# Fitting a nanobody to a charged helical surface

How does a binder grip a surface where charged side chains crowd around small nonpolar patches? Covering carbon pays, but burying a charge or backbone polar group without a partner costs energy. Our target, a phage integrase central domain-containing protein from an unclassified Gilliamella, poses this problem across helices and a connecting loop. Every structure and outcome here is a computational prediction, not an assay result.

Target: MFFLSKLFKSTKPQTVNQWLDEYIKILDGRNLKPKTIEIKTYLIKVIRQQIGDNPLPQITPPDISKIIKIYTDQDKAPSAKCMYHLLKDVFREAYAHGWNDRNPAEP

Starting nanobody: DVQLVESGGGVVQPGGSLRLSCVASGYPVSDLLNGWYRQAPGKEREKVAHIYRSGRLHYADSAKGRFTISRDESKNTVYLQMNSLRPEDTAAYYCRAFDLRTAEAYWGQGTLVTVSS

Structure prediction before any mutation:
Amino acid sequence: MFFLSKLFKSTKPQTVNQWLDEYIKILDGRNLKPKTIEIKTYLIKVIRQQIGDNPLPQITPPDISKIIKIYTDQDKAPSAKCMYHLLKDVFREAYAHGWNDRNPAEP
Amino acid sequence: DVQLVESGGGVVQPGGSLRLSCVASGYPVSDLLNGWYRQAPGKEREKVAHIYRSGRLHYADSAKGRFTISRDESKNTVYLQMNSLRPEDTAAYYCRAFDLRTAEAYWGQGTLVTVSS
């Protein structure tokens, strides 16, 4: 297990888009309902539009807040909550893989 | 663009079996989230079964134990094997594909399944 896991290690992503391409593989492998996967994928499309080209290690808490504001400005609190949880998980996984020094979506 | 063509629908007696096929073109089925949906007359369309890119499966409660979703990458085809069919399974069955990279969904034209004695 450990040896084979190292053999399949992904190339270090440079941008948020490159990381998101790897993250959707993680998402697809979870025990989530298909509708949940689709909803998260729609939210990922928004993340790509806002910060997709940005260098992954340079994402900051203000970058996260700006994305959340898209939904709060439209009084879409449930969508804002879903986006926040998604951003938190995306960057938690990036931190866990060693791509970021901290999770910019954490306080 | 992804194109989906369903086949294999027909009329069967209760307790019978059918295998539905969904042939895809324009993109590999192994790279898509594939599923089967159905719509009975006067009812809303409902989920039946999904096969994830990883090969993991998900079934609606009404399908568990009776239906099996699978795919054949060499034929670029997704299947729904339906066993122990009941009159309430009578519906139009639709193949759906979803691309996680683009958030695009694609639908087939549907194939009719009628279960009657």

Numbering runs sequentially along each chain, not by an antibody scheme. Swapped residues belong to the binder, and the residues they touch belong to the target. Each variant builds on the current lead, initially the starting nanobody.

## Variant 1

We begin in CDR3, with isoleucine in place of Arg96 and tryptophan in place of Phe98. Arg96 forms a salt bridge with target Glu38, while Phe98 lies against Glu38, Thr41 and Tyr42. The pair is predicted to leave a far poorer binder. No reliable pose emerges, so the lost charge and the larger ring both remain suspects.

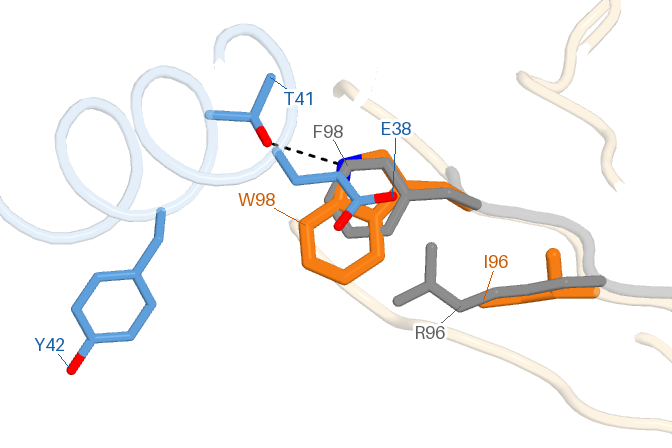
Trp98 and Ile96 near target Glu38, Thr41 and Tyr42, with old side chains gray, new ones orange and target residues blue. In every panel, a dashed line is a polar contact in that particular model; the text goes by what most predictions agree on, which may be fewer bonds.

## Variant 2

Here we have threonine in place of Leu100, which covers target Ile24, Asp28 and Ile37, and isoleucine in place of Ala103, which meets Thr41, Tyr42 and Lys45. The modelled interaction is greatly weakened. The binder cannot be placed with confidence; lost nonpolar cover or crowding could be responsible.

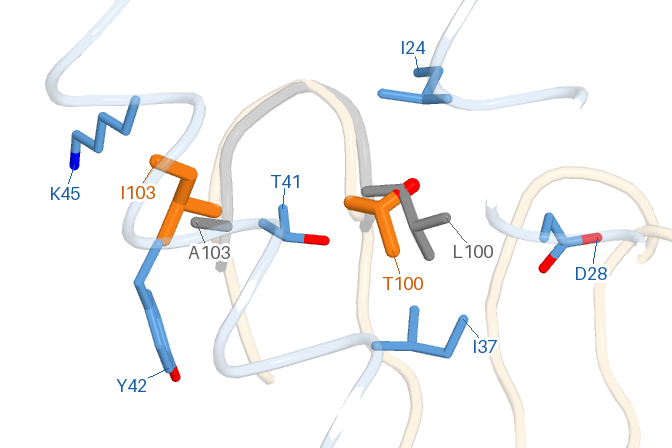
Thr100 and Ile103, overlaid on the earlier pose, near target Ile24, Ile37, Thr41 and Tyr42.

## Variant 3

In CDR2 we put asparagine in place of Ser54, whose backbone hydrogen-bonds to target Asp28. The swap seems to help predicted binding and enters the current lead. Asn54 rests on Asp28 and bonds to its backbone. Binder Arg53 gains a salt bridge with Asp28, while binder Tyr52 loses touch with it. The benefit may come from this local rearrangement.

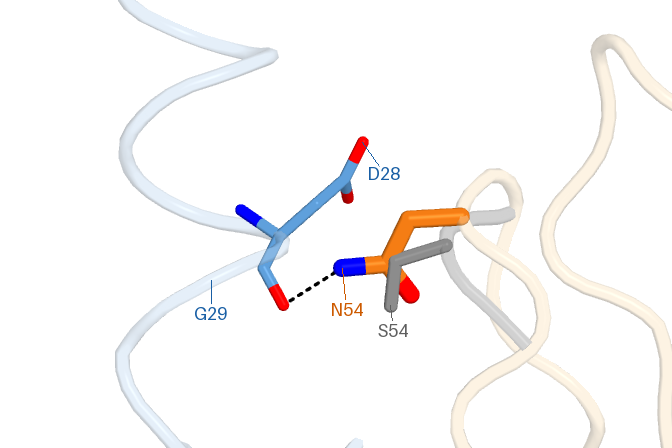
Asparagine in place of Ser54, beside target Asp28 and Gly29.

## Variant 4

Next come threonine in place of Tyr52 and leucine in place of Thr102. Tyr52 covers target Pro34 and Ile37 and bonds to the Leu32 backbone; Thr102 only grazes Lys45. The computed outcome is negative for binding. Thr52 keeps no stable contact and Leu102 stays marginal, so the missing ring is the likelier cause.

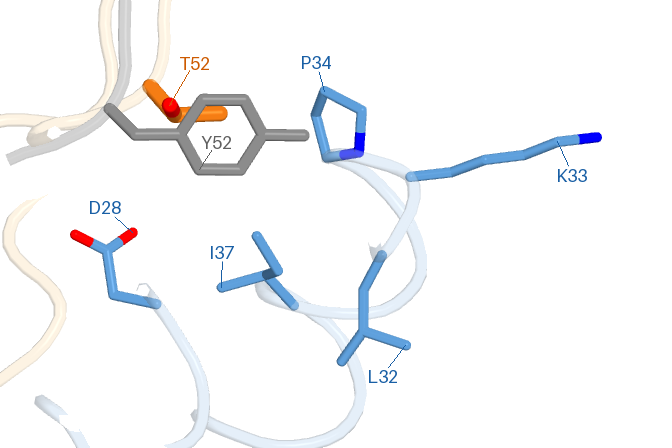
Threonine in place of Tyr52, near target Leu32, Pro34 and Ile37.

## Variant 5

Consider methionine in place of Arg53, which touches target Ile24 and pairs with Asp28, and tyrosine in place of Phe98, on Glu38, Thr41 and Tyr42. According to the prediction, this binder is better at holding the target, and both swaps carry forward. Met53 lies on Asp28 and bonds to it through its own backbone. Tyr98 hydrogen-bonds to Thr41 and the Glu38 backbone while still packing on both. Its hydroxyl plausibly helps, though neither swap is tested alone.

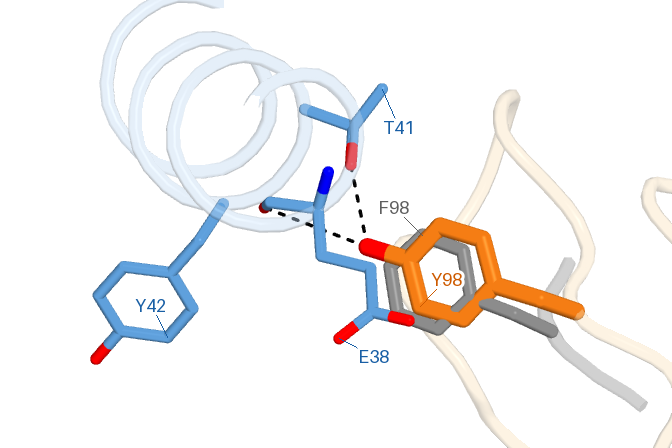
Tyrosine in place of Phe98, beside target Glu38, Thr41 and Tyr42.

## Variant 6

Now take phenylalanine in place of Tyr52 and aspartate in place of His58. Tyr52 contacts target Asp28, Pro34, Ile37 and the Leu32 backbone; His58 just brushes Pro34. The pair is a predicted improvement and joins the current lead. Phe52 keeps the packing, and binder Arg56 now bonds to the target's Leu32 backbone, perhaps making the tyrosine hydroxyl dispensable. Asp58 rests on Pro34 and forms a salt bridge with Lys33.

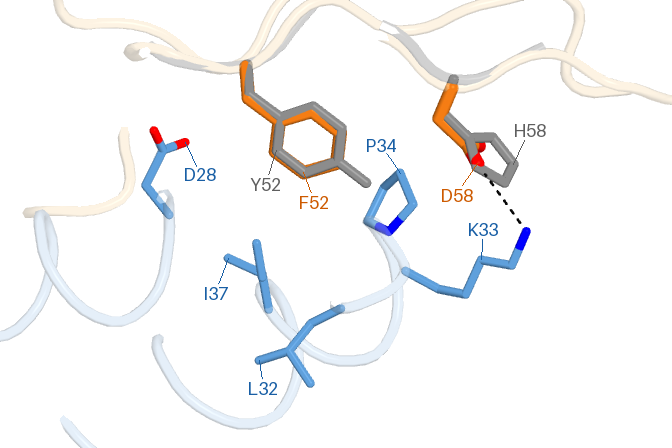
Phe52 and Asp58 near target Leu32, Lys33, Pro34 and Ile37.

## Variant 7

This variant has isoleucine in place of Met53, which touches target Lys25 and Asp28, and serine in place of Asn54. Both old residues bond to Asp28 through their backbones. Predicted binding is essentially unchanged, so the current lead stays. Both backbone bonds survive, and Ser54 adds a side-chain bond to Asp28. Main-chain contacts may explain the tolerance, although opposing effects could also cancel.

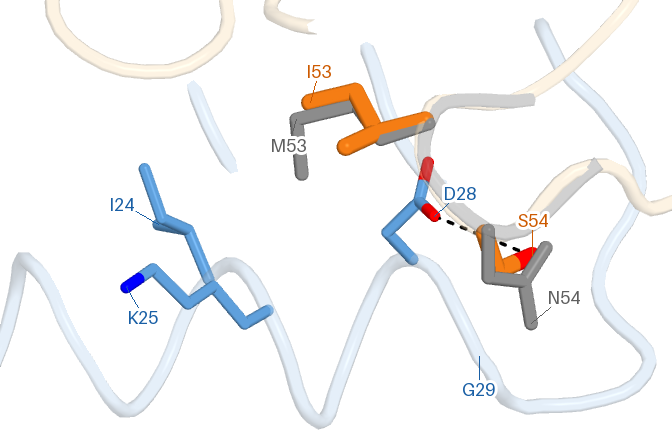
Ile53 and Ser54 near target Ile24, Lys25, Asp28 and Gly29.

## Variant 8

We combine tyrosine in place of CDR1's Leu33, arginine in place of Leu100 and alanine in place of Thr102. Leu33 meets target Pro34, Leu100 covers Ile24, Ile37 and Thr41, and Thr102 skims Lys45. The modelled interaction is severely weakened, with no dependable pose. Arginine would put a charge on a largely nonpolar patch, but the other swaps may contribute.

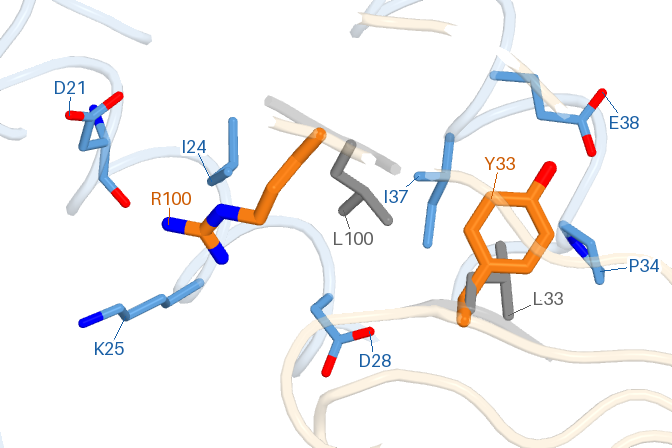
Arg100 and Tyr33, overlaid on the earlier pose, near target Ile24, Asp28, Pro34 and Ile37.

## Variant 9

What about isoleucine in place of Leu100, the residue spanning target Ile24, Ile37 and Thr41? The swap seems to hurt predicted binding badly. Ile100 reaches only Ile24, and binder Met53 and Arg56 lose some of their contacts. These side chains are isomers, so shape is the likely issue: isoleucine branches nearer the backbone and apparently cannot fill the same space.

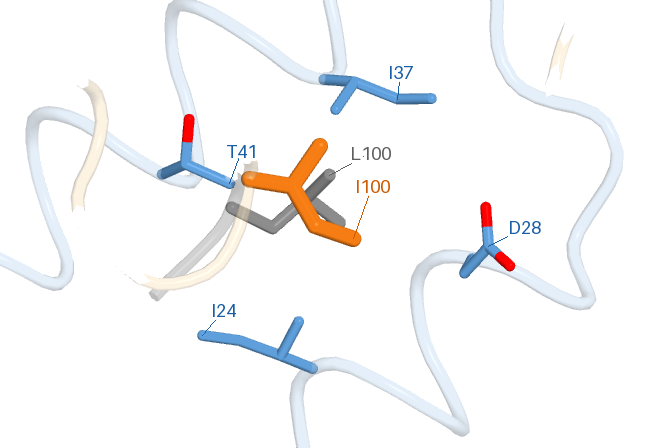
Isoleucine in place of Leu100, near target Ile24, Ile37 and Thr41.

## Variant 10

We try glutamine in place of Asp58, which pairs with target Lys33 and rests on Pro34. The computed outcome is negative for binding. Gln58 only grazes Leu32, Lys33 and Pro34. A longer, neutral side chain probably sacrifices both charge attraction and a close fit.

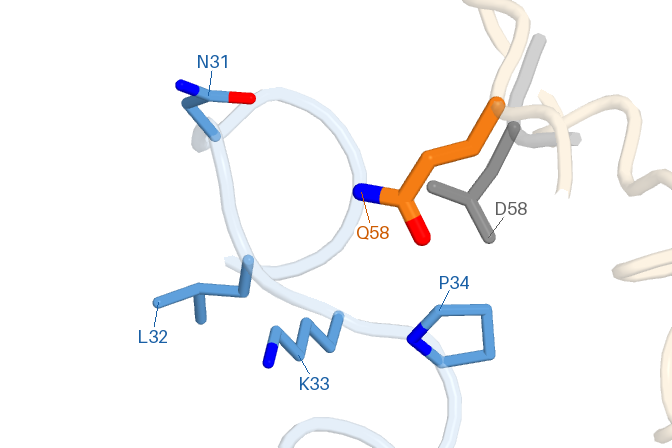
Glutamine in place of Asp58, near target Leu32, Lys33 and Pro34.

## Variant 11

This variant carries methionine in place of Phe52, phenylalanine in place of Asn54 and threonine in place of Leu100. The old residues contact, respectively, target Asp28, Pro34 and Ile37; Asp28; and Ile24, Ile37 and Thr41. The prediction makes this binder much worse at holding the target. Met52 retains Pro34 and Ile37, and Phe54 gains packing on Lys25 and Asp28, but Thr100 keeps only Thr41. That retreat echoes variant 9, without proving the cause.

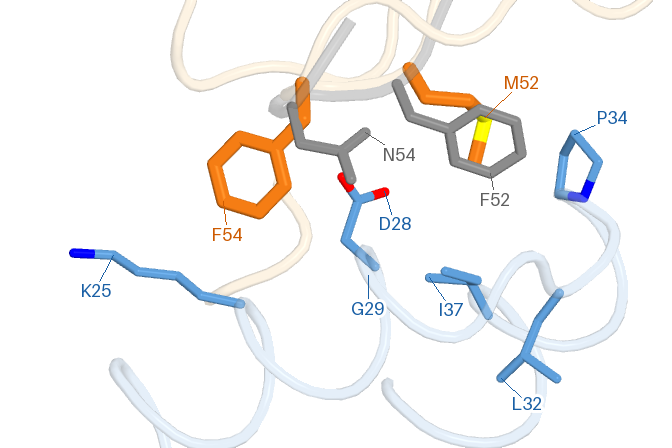
Met52 and Phe54 near target Lys25, Asp28, Pro34 and Ile37.

## Variant 12

Restoring some starting residues gives arginine in place of Met53, histidine in place of Asp58 and phenylalanine in place of Tyr98. These positions currently engage target Lys25 and Asp28; Lys33 and Pro34; and Glu38 and Thr41. In predicted binding, this is a step backward. Arg53 regains its salt bridge with Asp28, which apparently cannot offset losing the Lys33 charge pair and the tyrosine's hydrogen bonds.

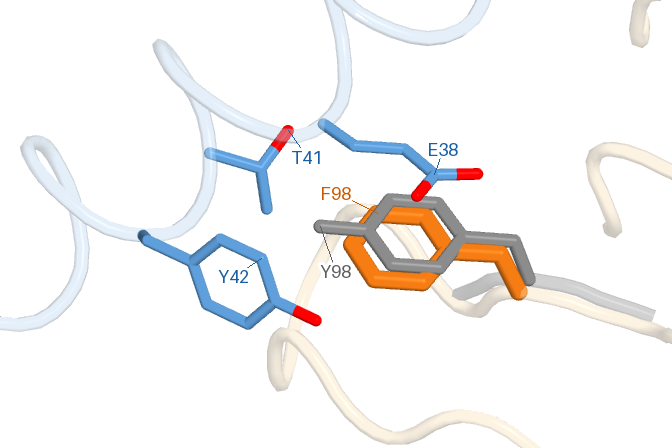
Phenylalanine in place of Tyr98, beside target Glu38, Thr41 and Tyr42.

## Variant 13

We put serine in place of Phe52, whose ring covers target Asp28, Pro34 and Ile37. This is predicted to leave a far poorer binder. Ser52 scarcely reaches Asp28, and binder Asp58 loses its salt bridge with Lys33. As with threonine earlier, a small polar residue seems unable to cover the nonpolar patch.

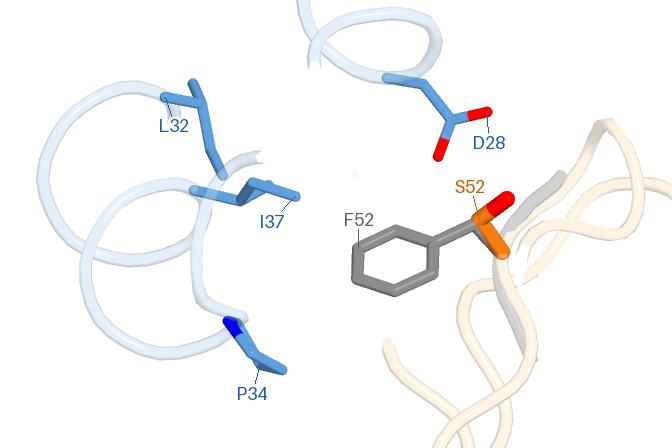
Serine in place of Phe52, near target Asp28, Pro34 and Ile37.

## Variant 14

In CDR1 we have threonine in place of Pro28, phenylalanine in place of Leu32 and methionine in place of Leu33. Of these, only Leu33 steadily touches the target, at Pro34. The modelled interaction is strengthened, and the trio enters the current lead. Met33 extends across Pro34 and Glu38, while Thr28 and Phe32 make no lasting contact. Methionine's reach may help, but so might a change in the loop's shape.

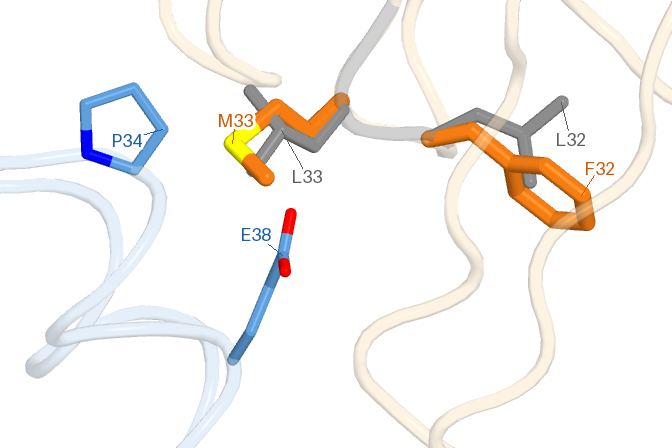
Met33 and Phe32 of the binder, with target Pro34 and Glu38.

## Variant 15

Next we take leucine in place of Met33, on target Pro34 and Glu38, and serine in place of Leu100, on Ile24, Ile37 and Thr41. The pair seems to hurt predicted binding. The nanobody docks elsewhere, with Leu33 on target Tyr95 and Ala96, and Ser100 bonding to Arg92 and Glu93. The move suggests a weakened hold on the original site.

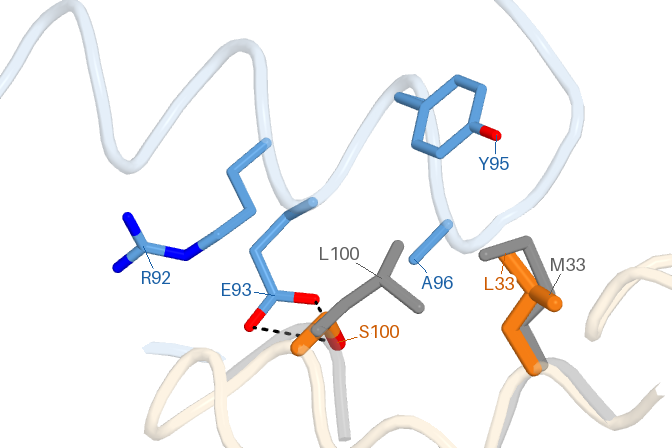
Ser100 and Leu33 near target Arg92, Glu93, Tyr95 and Ala96, with the old binder overlaid on the new pose.

## Variant 16

Here we have alanine in place of Met53, which packs against and bonds to target Asp28, and leucine in place of Arg96, the partner of Glu38. The computed outcome is strongly negative for binding. The pose changes, and neither new residue holds a stable contact. As in variant 1, the Glu38 salt bridge is gone, suggesting that it matters, though neither variant isolates it.

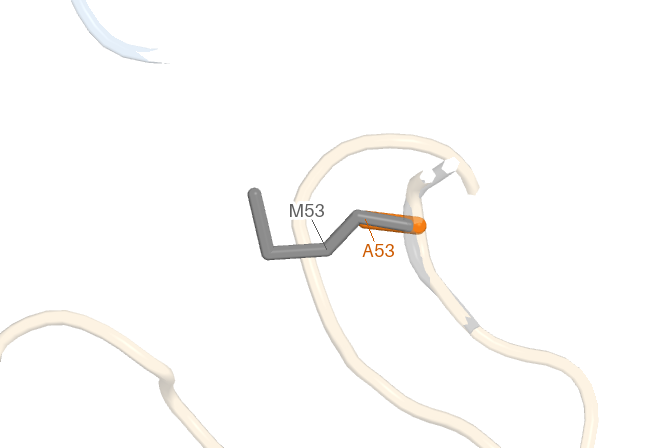
Alanine in place of Met53, with the old binder overlaid on the new pose and no target residue close enough to draw.

## Variant 17

Consider alanine in place of Asp58, phenylalanine in place of Tyr98 and valine in place of Leu100. Asp58 now touches only target Pro34, Tyr98 bonds to Glu38 and Thr41, and Leu100 spans Ile24, Ile37 and Thr41. According to the prediction, the binder holds the target far less well. Ala58 still meets Pro34, but Phe98 lacks the hydrogen bonds and Val100 reaches only Ile24. Valine branches like isoleucine and may share its misfit.

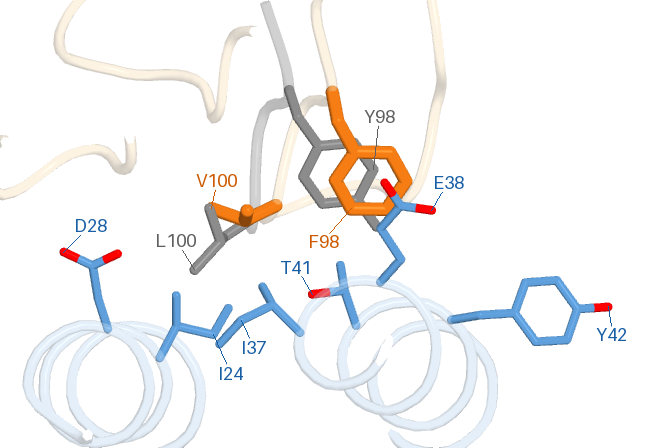
Phe98 and Val100 near target Ile24, Ile37, Glu38 and Thr41.

## Variant 18

We pair arginine in place of Met33, on target Pro34 and Glu38, with histidine in place of Asp58, on Pro34. This is a large predicted step backward. His58 retains Pro34, and Arg33 even gains a salt bridge with Glu38 and a bond to the Pro34 backbone. However, binder Asn54 and Tyr98 lose their bonds to Asp28 and the Glu38 backbone, respectively. The new charge may disturb its neighbors, but the contacts do not fully explain so large a loss.

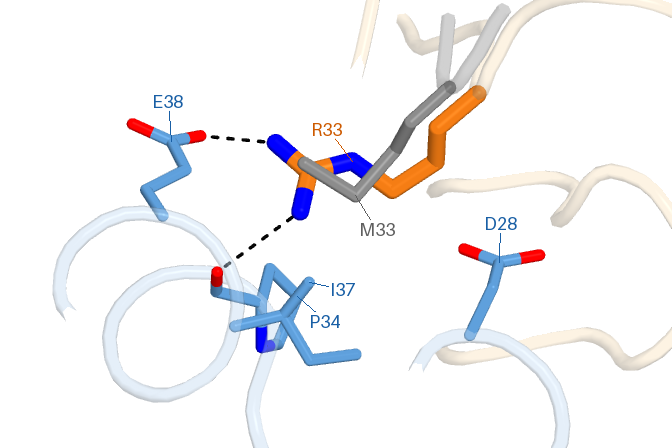
Arginine in place of Met33, near target Pro34 and Glu38.

## Variant 19

We put alanine in place of Arg56, which lies on target Asn31 and hydrogen-bonds to the backbones of Asp28, Arg30 and Leu32. The swap is predicted to leave a poorer binder. Ala56 merely brushes Asn31, and binder Met33 loses Glu38. Arginine's long reach and hydrogen-bond donors probably suit the exposed carbonyls where the helix turns into the loop.

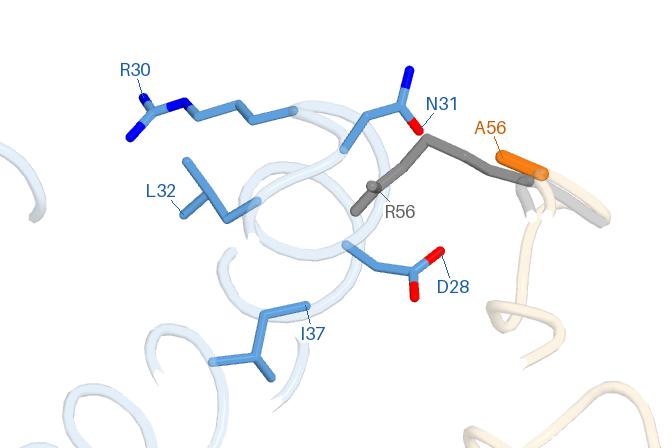
Alanine in place of Arg56, near target Asp28, Arg30, Asn31 and Leu32.

## What this target asks of a binder

The best design is variant 14, predicted to bind far better than the start, with a confidently modelled interface. It carries Thr28, Phe32, Met33, Phe52, Met53, Asn54, Asp58 and Tyr98.

Final nanobody: DVQLVESGGGVVQPGGSLRLSCVASGYTVSDFMNGWYRQAPGKEREKVAHIFMNGRLDYADSAKGRFTISRDESKNTVYLQMNSLRPEDTAAYYCRAYDLRTAEAYWGQGTLVTVSS

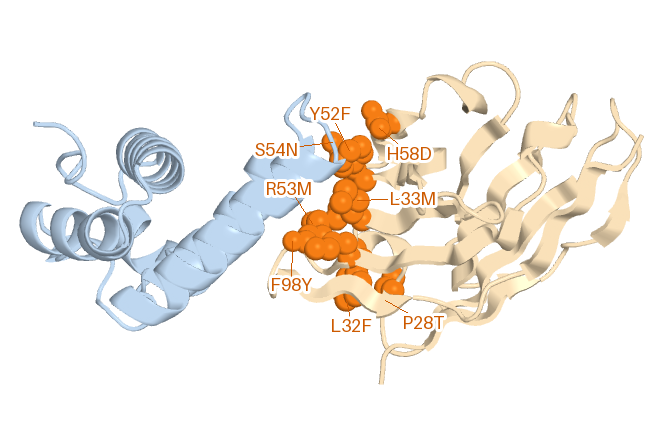
The final complex, with the target pale blue, the binder pale orange and side chains that differ from the start as orange spheres.

The predictions favor well-shaped nonpolar cover: leucine at binder position 100 over target Ile24, Ile37 and Thr41, and an aromatic ring at 52 over Pro34 and Ile37. Methionine at 33 and tyrosine at 98 appear to suit the surface around Glu38, though both arrive alongside other swaps.

Around this core, they favor Arg56 against the target's loop backbone, Arg96 opposite Glu38, and backbone bonds from positions 53 and 54 to Asp28. Aspartate beats glutamine at 58, although its salt bridge with Lys33 is absent from the final model. Binder Arg101 and Glu104 pair with target Asp21 and Lys45 but remain untested.

The predictions argue against small polar residues at 52 and against replacing Leu100, even with its isomer. They also caution against adding a salt bridge at the expense of neighboring packing and hydrogen bonds.